# Shaping a minibinder against a DUF4180 protein

The target is a DUF4180 domain-containing protein from a Spirochaetota bacterium.

Target sequence, which may be one domain of the protein: MQFEKRDSPVGTVAVVTMLTNRIEDTGDFLDVLASGASDALVLKVEHLNPAFFDLKTGIAGDMLQKVSTYGKRLLIVGDFDDVESEALRDFIRESNRTGRGVFSNSLETGIAALR

Starting minibinder: PSKKEKEKLEKAKKLGGKVLEKLLSFIKEGKLKDEKKKEEVIEQVTSLIKRLLKGEDVEEVYQEFLKVLRKNFDIPVHFEIVKVLKKEFDALQ

Predicted structure:
Amino acid sequence: MQFEKRDSPVGTVAVVTMLTNRIEDTGDFLDVLASGASDALVLKVEHLNPAFFDLKTGIAGDMLQKVSTYGKRLLIVGDFDDVESEALRDFIRESNRTGRGVFSNSLETGIAALR
Amino acid sequence: PSKKEKEKLEKAKKLGGKVLEKLLSFIKEGKLKDEKKKEEVIEQVTSLIKRLLKGEDVEEVYQEFLKVLRKNFDIPVHFEIVKVLKKEFDALQ
Repeated sequence: MQFEKRDSPVGTVAVVTMLTNRIEDTGDFLDVLASGASDALVLKVEHLNPAFFDLKTGIAGDMLQKVSTYGKRLLIVGDFDDVESEALRDFIRESNRTGRGVFSNSLETGIAALR
Repeated sequence: PSKKEKEKLEKAKKLGGKVLEKLLSFIKEGKLKDEKKKEEVIEQVTSLIKRLLKGEDVEEVYQEFLKVLRKNFDIPVHFEIVKVLKKEFDALQ
């Protein structure tokens, strides 16, 4: 797995530029978070198993809880304009409001929103 | 072996030494989740280092290291070890 390092309001940022394998579960996510060795991690939606975005699985909540517990920040870049689930839209809105886990269609806007 | 091949082997040996030194340091501090597994963990890590020395794919071996570390150390310690490990593995590529 490979990263590009950047600066941000919350410290150093590791932007994932290549993953050999998609992140399938929380264990895979933690391995990537650790390998980034930074204050924040940036992923694209396609880096994650789609199950992460099915709120019934609990994976998204668990992922954000881990990020918070270990003093990290997370940005997920993707197209969130077409999210049909009201529950998922509400989850994204609340997460973006806190700024600890940000979902954005823009890398630069997303990084700037991290708190 | 060629000069280039000898240099790659020496880099892999240096990585192996650094990984084992760091692992043993944390074990001495009592950071291993299950102290009864001390020798098993050392054997697992040593086996992975031997795979590197045999020329196995660096990324595949790195992924196996991550699994061993996550299973056997609590997250703060795991993050600290992985930071060192990632840096050394990148130097092999």

All structures and binding effects described here come from computation, not from measurement.

## Helix 4 and its neighbors on helix 3

The first candidate applies I75W+F79Y+V82Y to the starting design, the initial baseline. All three positions lie on binder helix 4: I75 rests against target Y70, F79 sits among target L33, A34, Y70 and K72, and V82 meets target A34 and S35. The combination is predicted to weaken binding greatly. No reliable bound arrangement emerges, so there are no new contacts to read. Every substitution adds bulk, and crowding is a plausible cause.

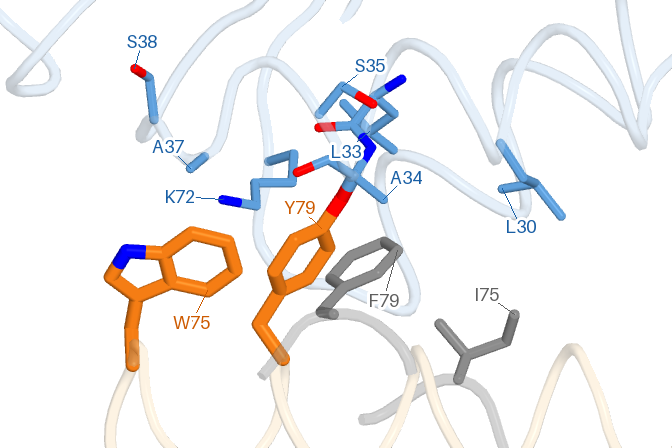
F79Y and I75W near target L33, A34 and K72, with old side chains gray, new ones orange and target residues blue. These views use one predicted model apiece and draw its polar contacts as dashes; the text counts only contacts that most of the models share.

E59P+K83E alters both helices. On helix 3, E59 hydrogen-bonds to the backbone of target M1, while on helix 4, K83 leans on target A37. Affinity is expected to fall sharply. P59 only grazes target T20, and E83 finds no lasting partner. Proline has no side-chain group to replace the hydrogen bond, and glutamate is shorter than lysine and opposite in charge, so either substitution could explain the loss.

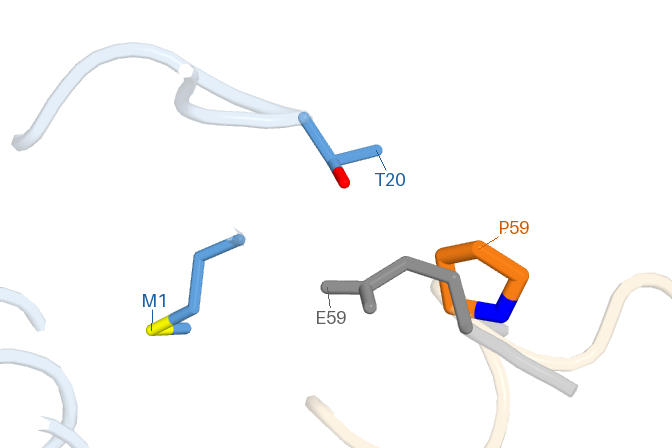
E59P beside target M1 and T20.

Next comes L66W+V82I+K86L. L66 on helix 3 lies against target D31, and V82 against target A34 and S35. K86 on helix 4 touches target F3 and S35 and hydrogen-bonds to the target M1 backbone. This candidate is predicted to destabilize the complex severely, and its placement is uncertain. A leucine side chain cannot donate lysine's hydrogen bond, and the larger residues at 66 and 82 may also fit poorly.

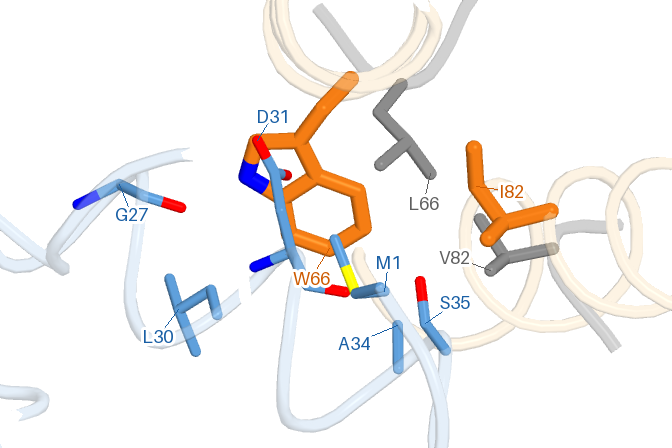
L66W and V82I overlaid on the baseline pose, with target D31, A34 and S35.

## Around target D31

In L66H+R70D, both replaced residues face target D31 from helix 3. L66 rests on it, while R70 forms a salt bridge with it, lies along target G27 and L30, and hydrogen-bonds to the G27 backbone. The pair is expected to reduce affinity greatly. No dependable complex is found. Aspartate would put a negative charge beside an acidic target residue, making repulsion a likely factor, though the histidine's share is unknown.

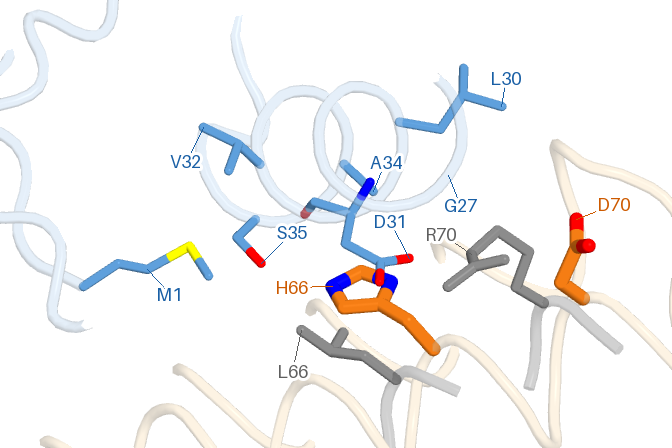
R70D and L66H superimposed on the baseline pose, near target G27, L30 and D31.

Q63V+H78N changes residues with only glancing contacts: Q63 on helix 3 brushes target M1, and H78 on helix 4 brushes target L30, D31 and A34. Binding is predicted to weaken markedly, with no clear docking position. Such light contacts do not explain the result, although valine and asparagine are both relatively poor helix formers.

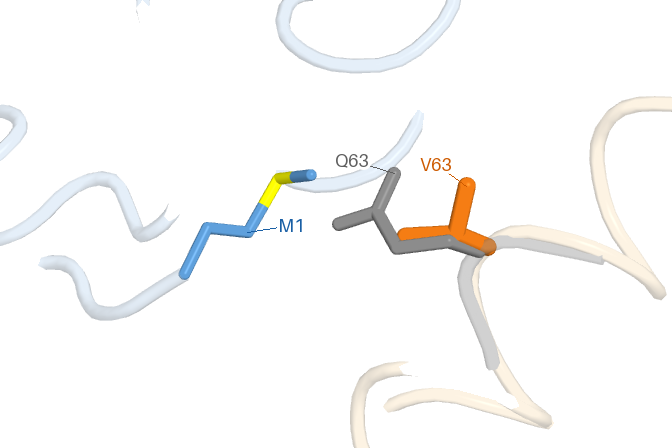
Q63V placed on the baseline pose, next to target M1.

Y62T+R70Q+I75L spans the interface. Y62 on helix 3 rests on target S35 and hydrogen-bonds to it, R70 engages target G27, L30 and D31, and I75 meets target Y70. Together the substitutions are predicted to destabilize the complex greatly, leaving the new contacts unresolved. Threonine probably lacks tyrosine's reach, and neutral glutamine cannot form a salt bridge.

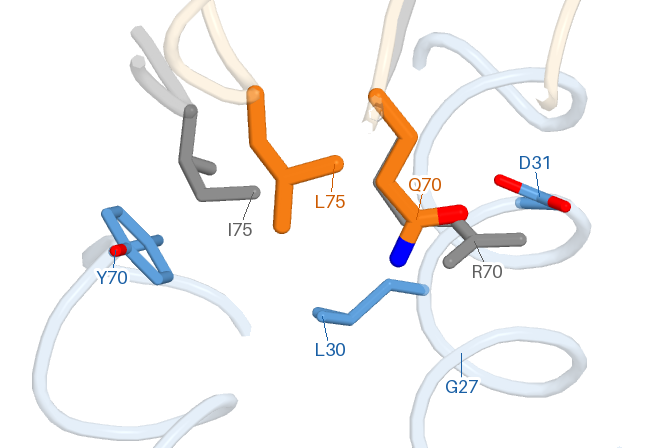
R70Q and I75L overlaid on the baseline pose, with target G27, L30, D31 and Y70.

Q63I+L66R stays on helix 3, where Q63 skims target M1 and L66 contacts target D31. A steep drop in affinity is expected. The binder cannot be placed with any certainty. Arginine might seem a natural partner for target D31, but binder R70 already fills that role, and another positive charge a turn away may be unwelcome. The branched isoleucine could also contribute.

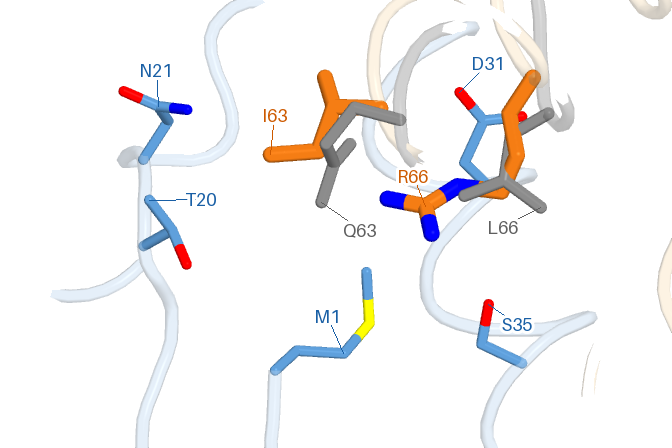
L66R and Q63I with target M1, D31 and S35.

## Between target Y70 and A34

I75Y+P76R replaces neighbors at the start of helix 4 that both lean on target Y70. It is predicted to weaken binding. The binder stays docked: Y75 touches target L30 and Y70, and R76 keeps the target Y70 contact while hydrogen-bonding to the backbone of target T69. These added contacts do not account for the decline. One possibility is that rigid proline helps set the beginning of the helix.

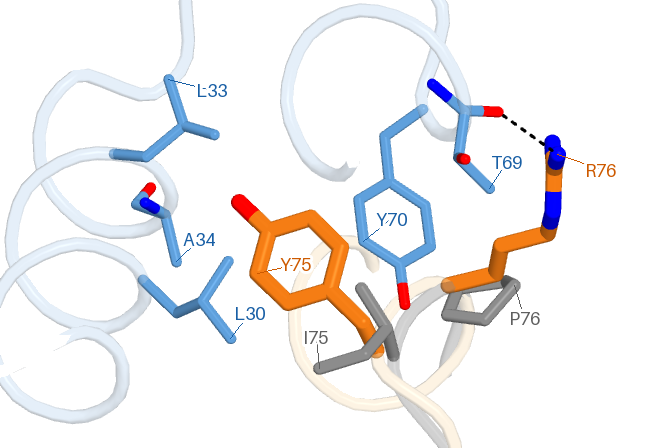
I75Y and P76R beside target L30, T69 and Y70.

With P76W+V82I, the contacts at stake are those of P76 with target Y70 and of V82 with target A34 and S35. The candidate is expected to reduce affinity substantially, and no trustworthy bound structure results. Losing proline may disturb the helix start, or position 82 may lack room for even one more carbon.

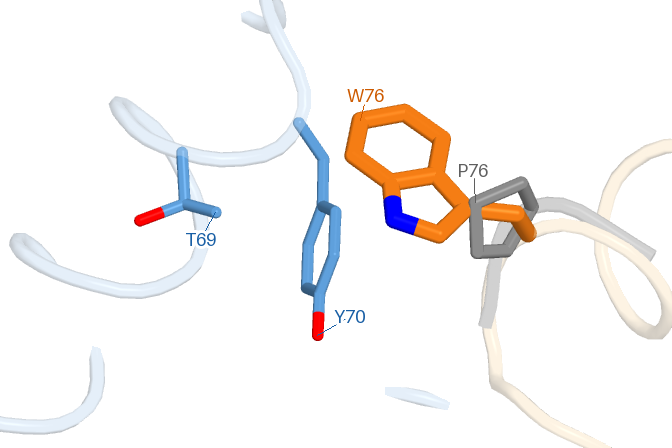
P76W near target T69 and Y70.

F65L+H78F pairs a substitution at F65, a helix 3 residue without a persistent target contact, with one at H78, which skims target L30, D31 and A34. This candidate is predicted to strengthen binding. F78 now settles against target D31 and A34, while L65 remains out of contact. Binder R70 loses its close packing with target D31 but retains the salt bridge. A nonpolar ring probably covers this part of the target helix better than histidine does, although an indirect effect of L65 cannot be excluded. Both substitutions enter the baseline.

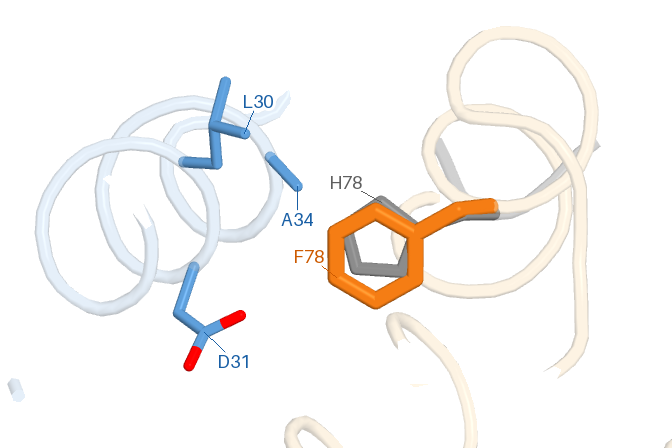
H78F with target L30, D31 and A34.

## Along the target helix from G27 to S35

On this new baseline, Y62D+V82F replaces the tyrosine that hydrogen-bonds to target S35 and the valine that sits on target A34. The complex is predicted to become far less stable, with no well-defined binding geometry. Aspartate is probably too short to stand in for tyrosine, and phenylalanine may be too large for valine's space.

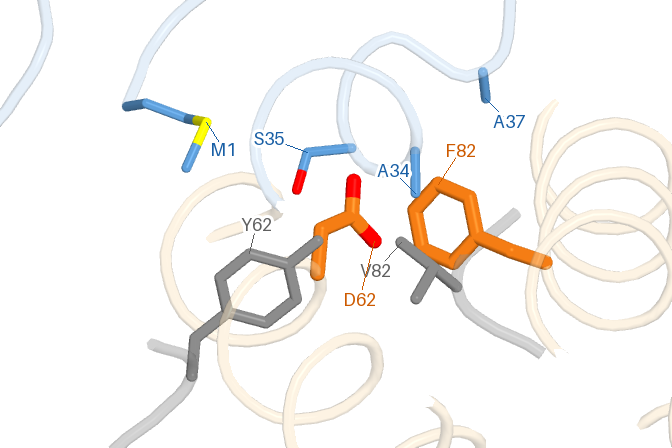
V82F and Y62D near target A34 and S35.

E59A+R70S shortens two helix 3 side chains. E59 hydrogen-bonds to the target M1 backbone, and R70 bonds to the target G27 backbone, touches target L30 and pairs with target D31. The substitutions are predicted to weaken binding drastically. The binder's position is unresolved, plausibly because neither small residue can reproduce these long-reaching polar interactions.

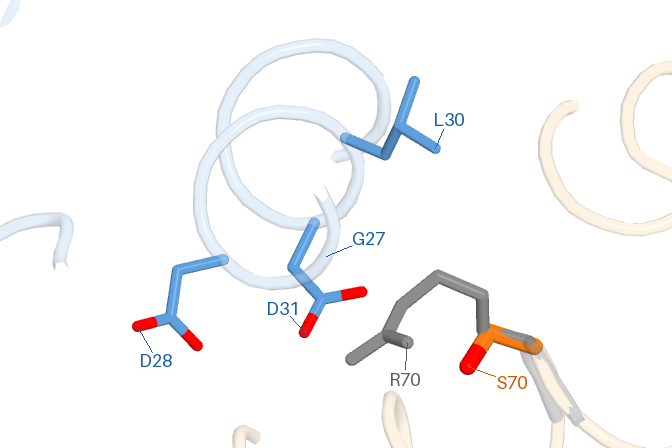
R70S set on the baseline pose, alongside target G27, L30 and D31.

F78L+K83L puts leucines on helix 4, where F78 covers target D31 and A34 and K83 touches target A37. Affinity is expected to be much reduced, and no convincing arrangement appears. Leucine may be a poor replacement for the flat ring at 78, or the loss of lysine at 83 may matter. This pair cannot separate the two explanations.

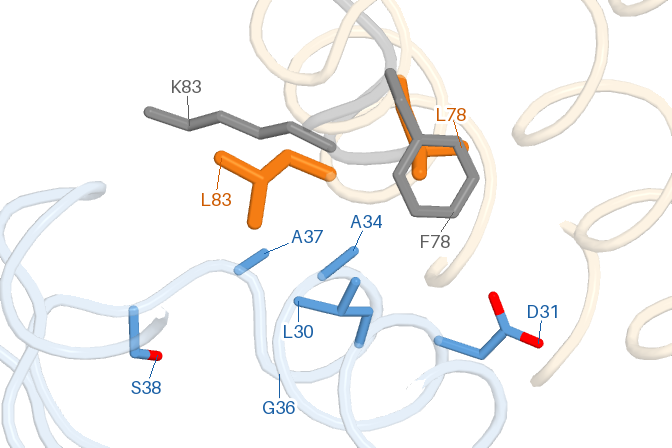
K83L and F78L overlaid on the baseline pose, with target D31, A34 and A37.

L66E+F79L changes the leucine next to target D31 and the phenylalanine nestled among target L33, A34, Y70 and K72. It is predicted to destabilize the complex strongly. The new contacts cannot be assigned, but glutamate would probably repel target D31, and leucine would fill less of the space the ring occupies.

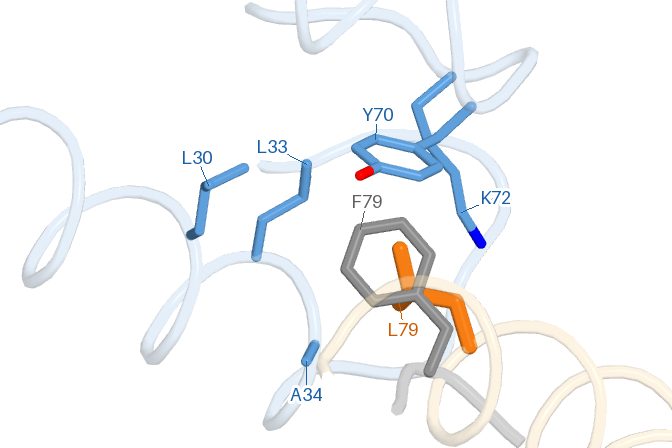
F79L among target L33, A34, Y70 and K72.

R70L+F79A replaces that same phenylalanine along with the arginine that engages target G27, L30 and D31. Much weaker binding is predicted. The binder adopts a different pose, with L70 against target F91 and A79 against target G61. Removing both the salt bridge and the aromatic contact probably leaves too little to hold the original orientation, so the new contacts are best read as a sign of displacement.

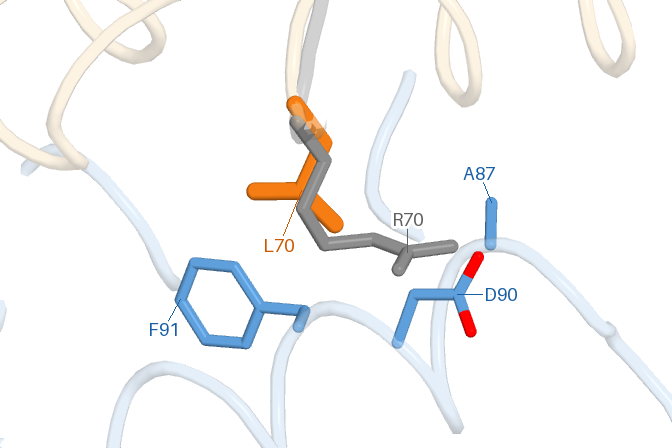
R70L near target A87, D90 and F91, with the baseline binder overlaid on the candidate's pose.

## The target's N-terminus and the flanks of the site

In E64K+K86R+E88M, K86 hydrogen-bonds to the backbone of target M1, while E64 on helix 3 and E88 on helix 4 have no sustained target contact. The candidate is expected to enhance affinity. R86 keeps the hydrogen bond and lies against target F3 and S35, contacts that lysine makes in the starting design but lacks in the current baseline. K64 and M88 stay off the target, while binder K67 gains a salt bridge to target D31. Arginine's broad, flat tip may suit this site, and removing two negative charges may help the binder approach an acidic surface. No single substitution can take the credit, and all three join the baseline.

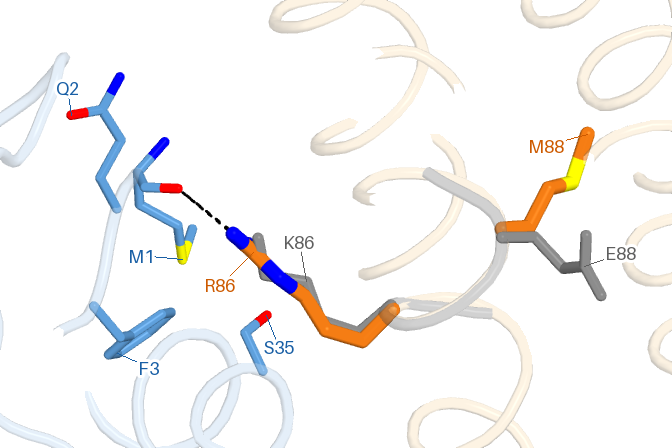
K86R and E88M with target M1, F3 and S35.

Y62W+I75V enlarges the aromatic residue bonded to target S35 and trims the isoleucine, which now touches target L30 as well as Y70. The pair is predicted to destabilize the complex. W62 and V75 preserve their predecessors' contacts, but binder R86 gains a contact with target A37 while losing its hydrogen bond to target M1 and its contact with target S35. The larger ring may push the arginine aside, which would put the cost of the substitution at a neighboring residue.

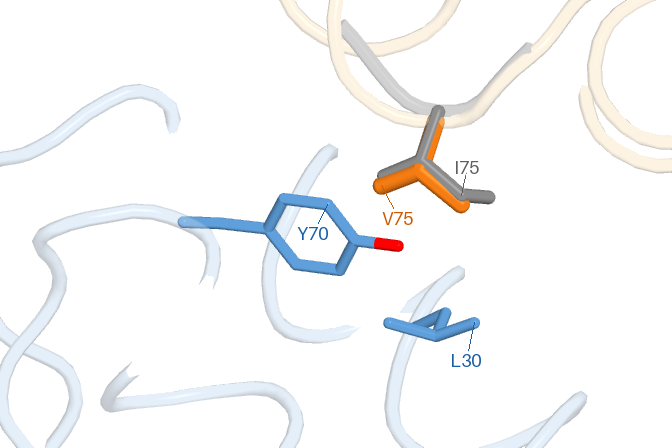
I75V beside target L30 and Y70.

Y62P+R86F+F89L involves Y62 at target S35, R86 at target M1, F3 and S35, and F89, a helix 4 residue that just reaches target M1. It is expected to reduce affinity severely, and no reliable placement is found. Proline may distort helix 3, and neither it nor phenylalanine can supply the side-chain hydrogen bonds made at 62 and 86.

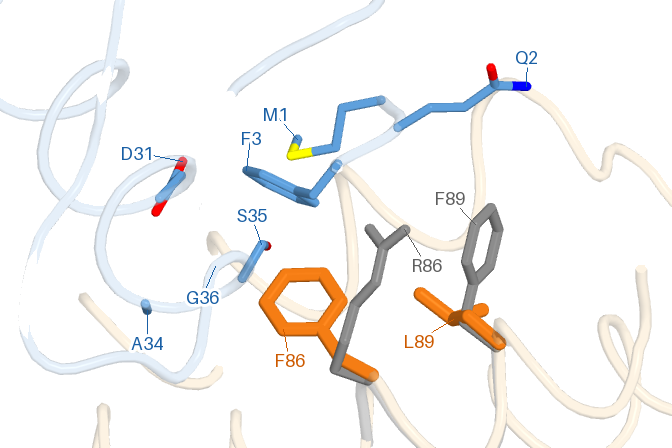
R86F and F89L superimposed on the baseline pose, near target M1, F3 and S35.

I75F+F79R+R86H runs along helix 4. I75 contacts target L30 and Y70, F79 sits among target L33, A34, Y70 and K72, and R86 engages target M1, F3 and S35. Binding is predicted to weaken greatly. F75 extends its reach to target L33 and A34, and V82 picks up target S35, but R79 brings a positive charge close to target K72. H86 still touches target F3 and S35 without bonding to target M1. Repulsion, the missing ring at 79 and the lost hydrogen bond probably outweigh the extra packing.

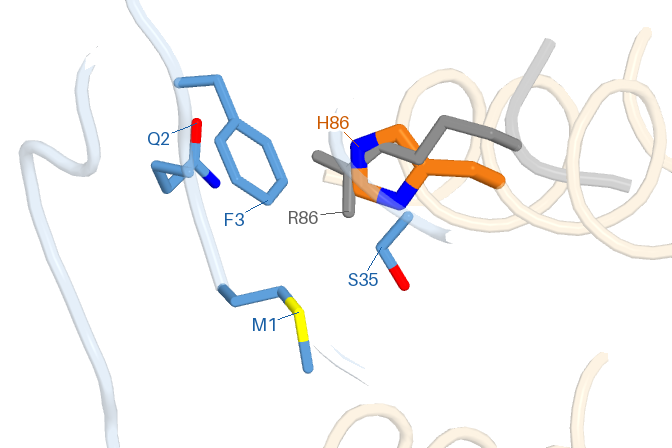
R86H with target M1, F3 and S35.

## The whole interface

The best design carries F65L+H78F and E64K+K86R+E88M, and it is predicted to bind far more strongly than the starting design. Its modelled interface is well defined, with binder K67 forming salt bridges to target D28 and D31 and binder R70 again lying close against target D31.

Final sequence: PSKKEKEKLEKAKKLGGKVLEKLLSFIKEGKLKDEKKKEEVIEQVTSLIKRLLKGEDVEEVYQKLLKVLRKNFDIPVFFEIVKVLRKMFDALQ

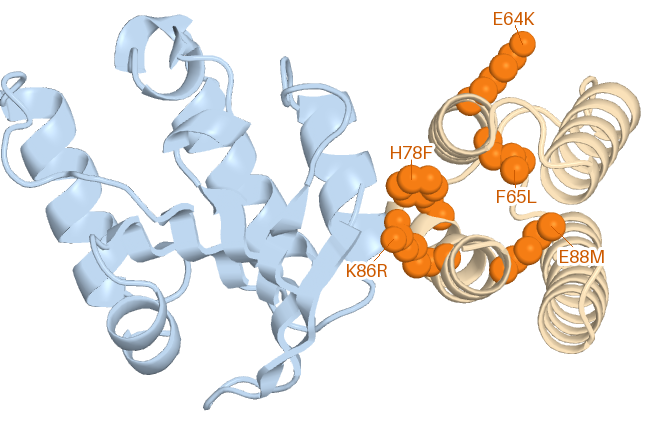
The final complex, with the target pale blue, the binder pale orange and side chains that differ from the start as orange spheres.

The predictions favor a closely fitted nonpolar face on binder helix 4. Phenylalanines at 78 and 79 flank target A34, a small valine sits at 82, and isoleucine and proline at 75 and 76 meet target Y70. On helix 3, they favor leucine at 66 and long, positive side chains at 67 and 70 facing the target's aspartates. Toward the target's N-terminus, they favor hydrogen bonds from tyrosine at 62 to target S35, and from glutamate at 59 and arginine at 86 to the target M1 backbone.

The predictions argue against acidic residues opposite target D31, a positive charge at 79 beside target K72, extra bulk at 82, proline in helix 3, and replacements that give up those hydrogen bonds. Because every candidate combines substitutions, these preferences are inferences about individual positions, and they are best supported where the modelled contacts and the chemistry agree.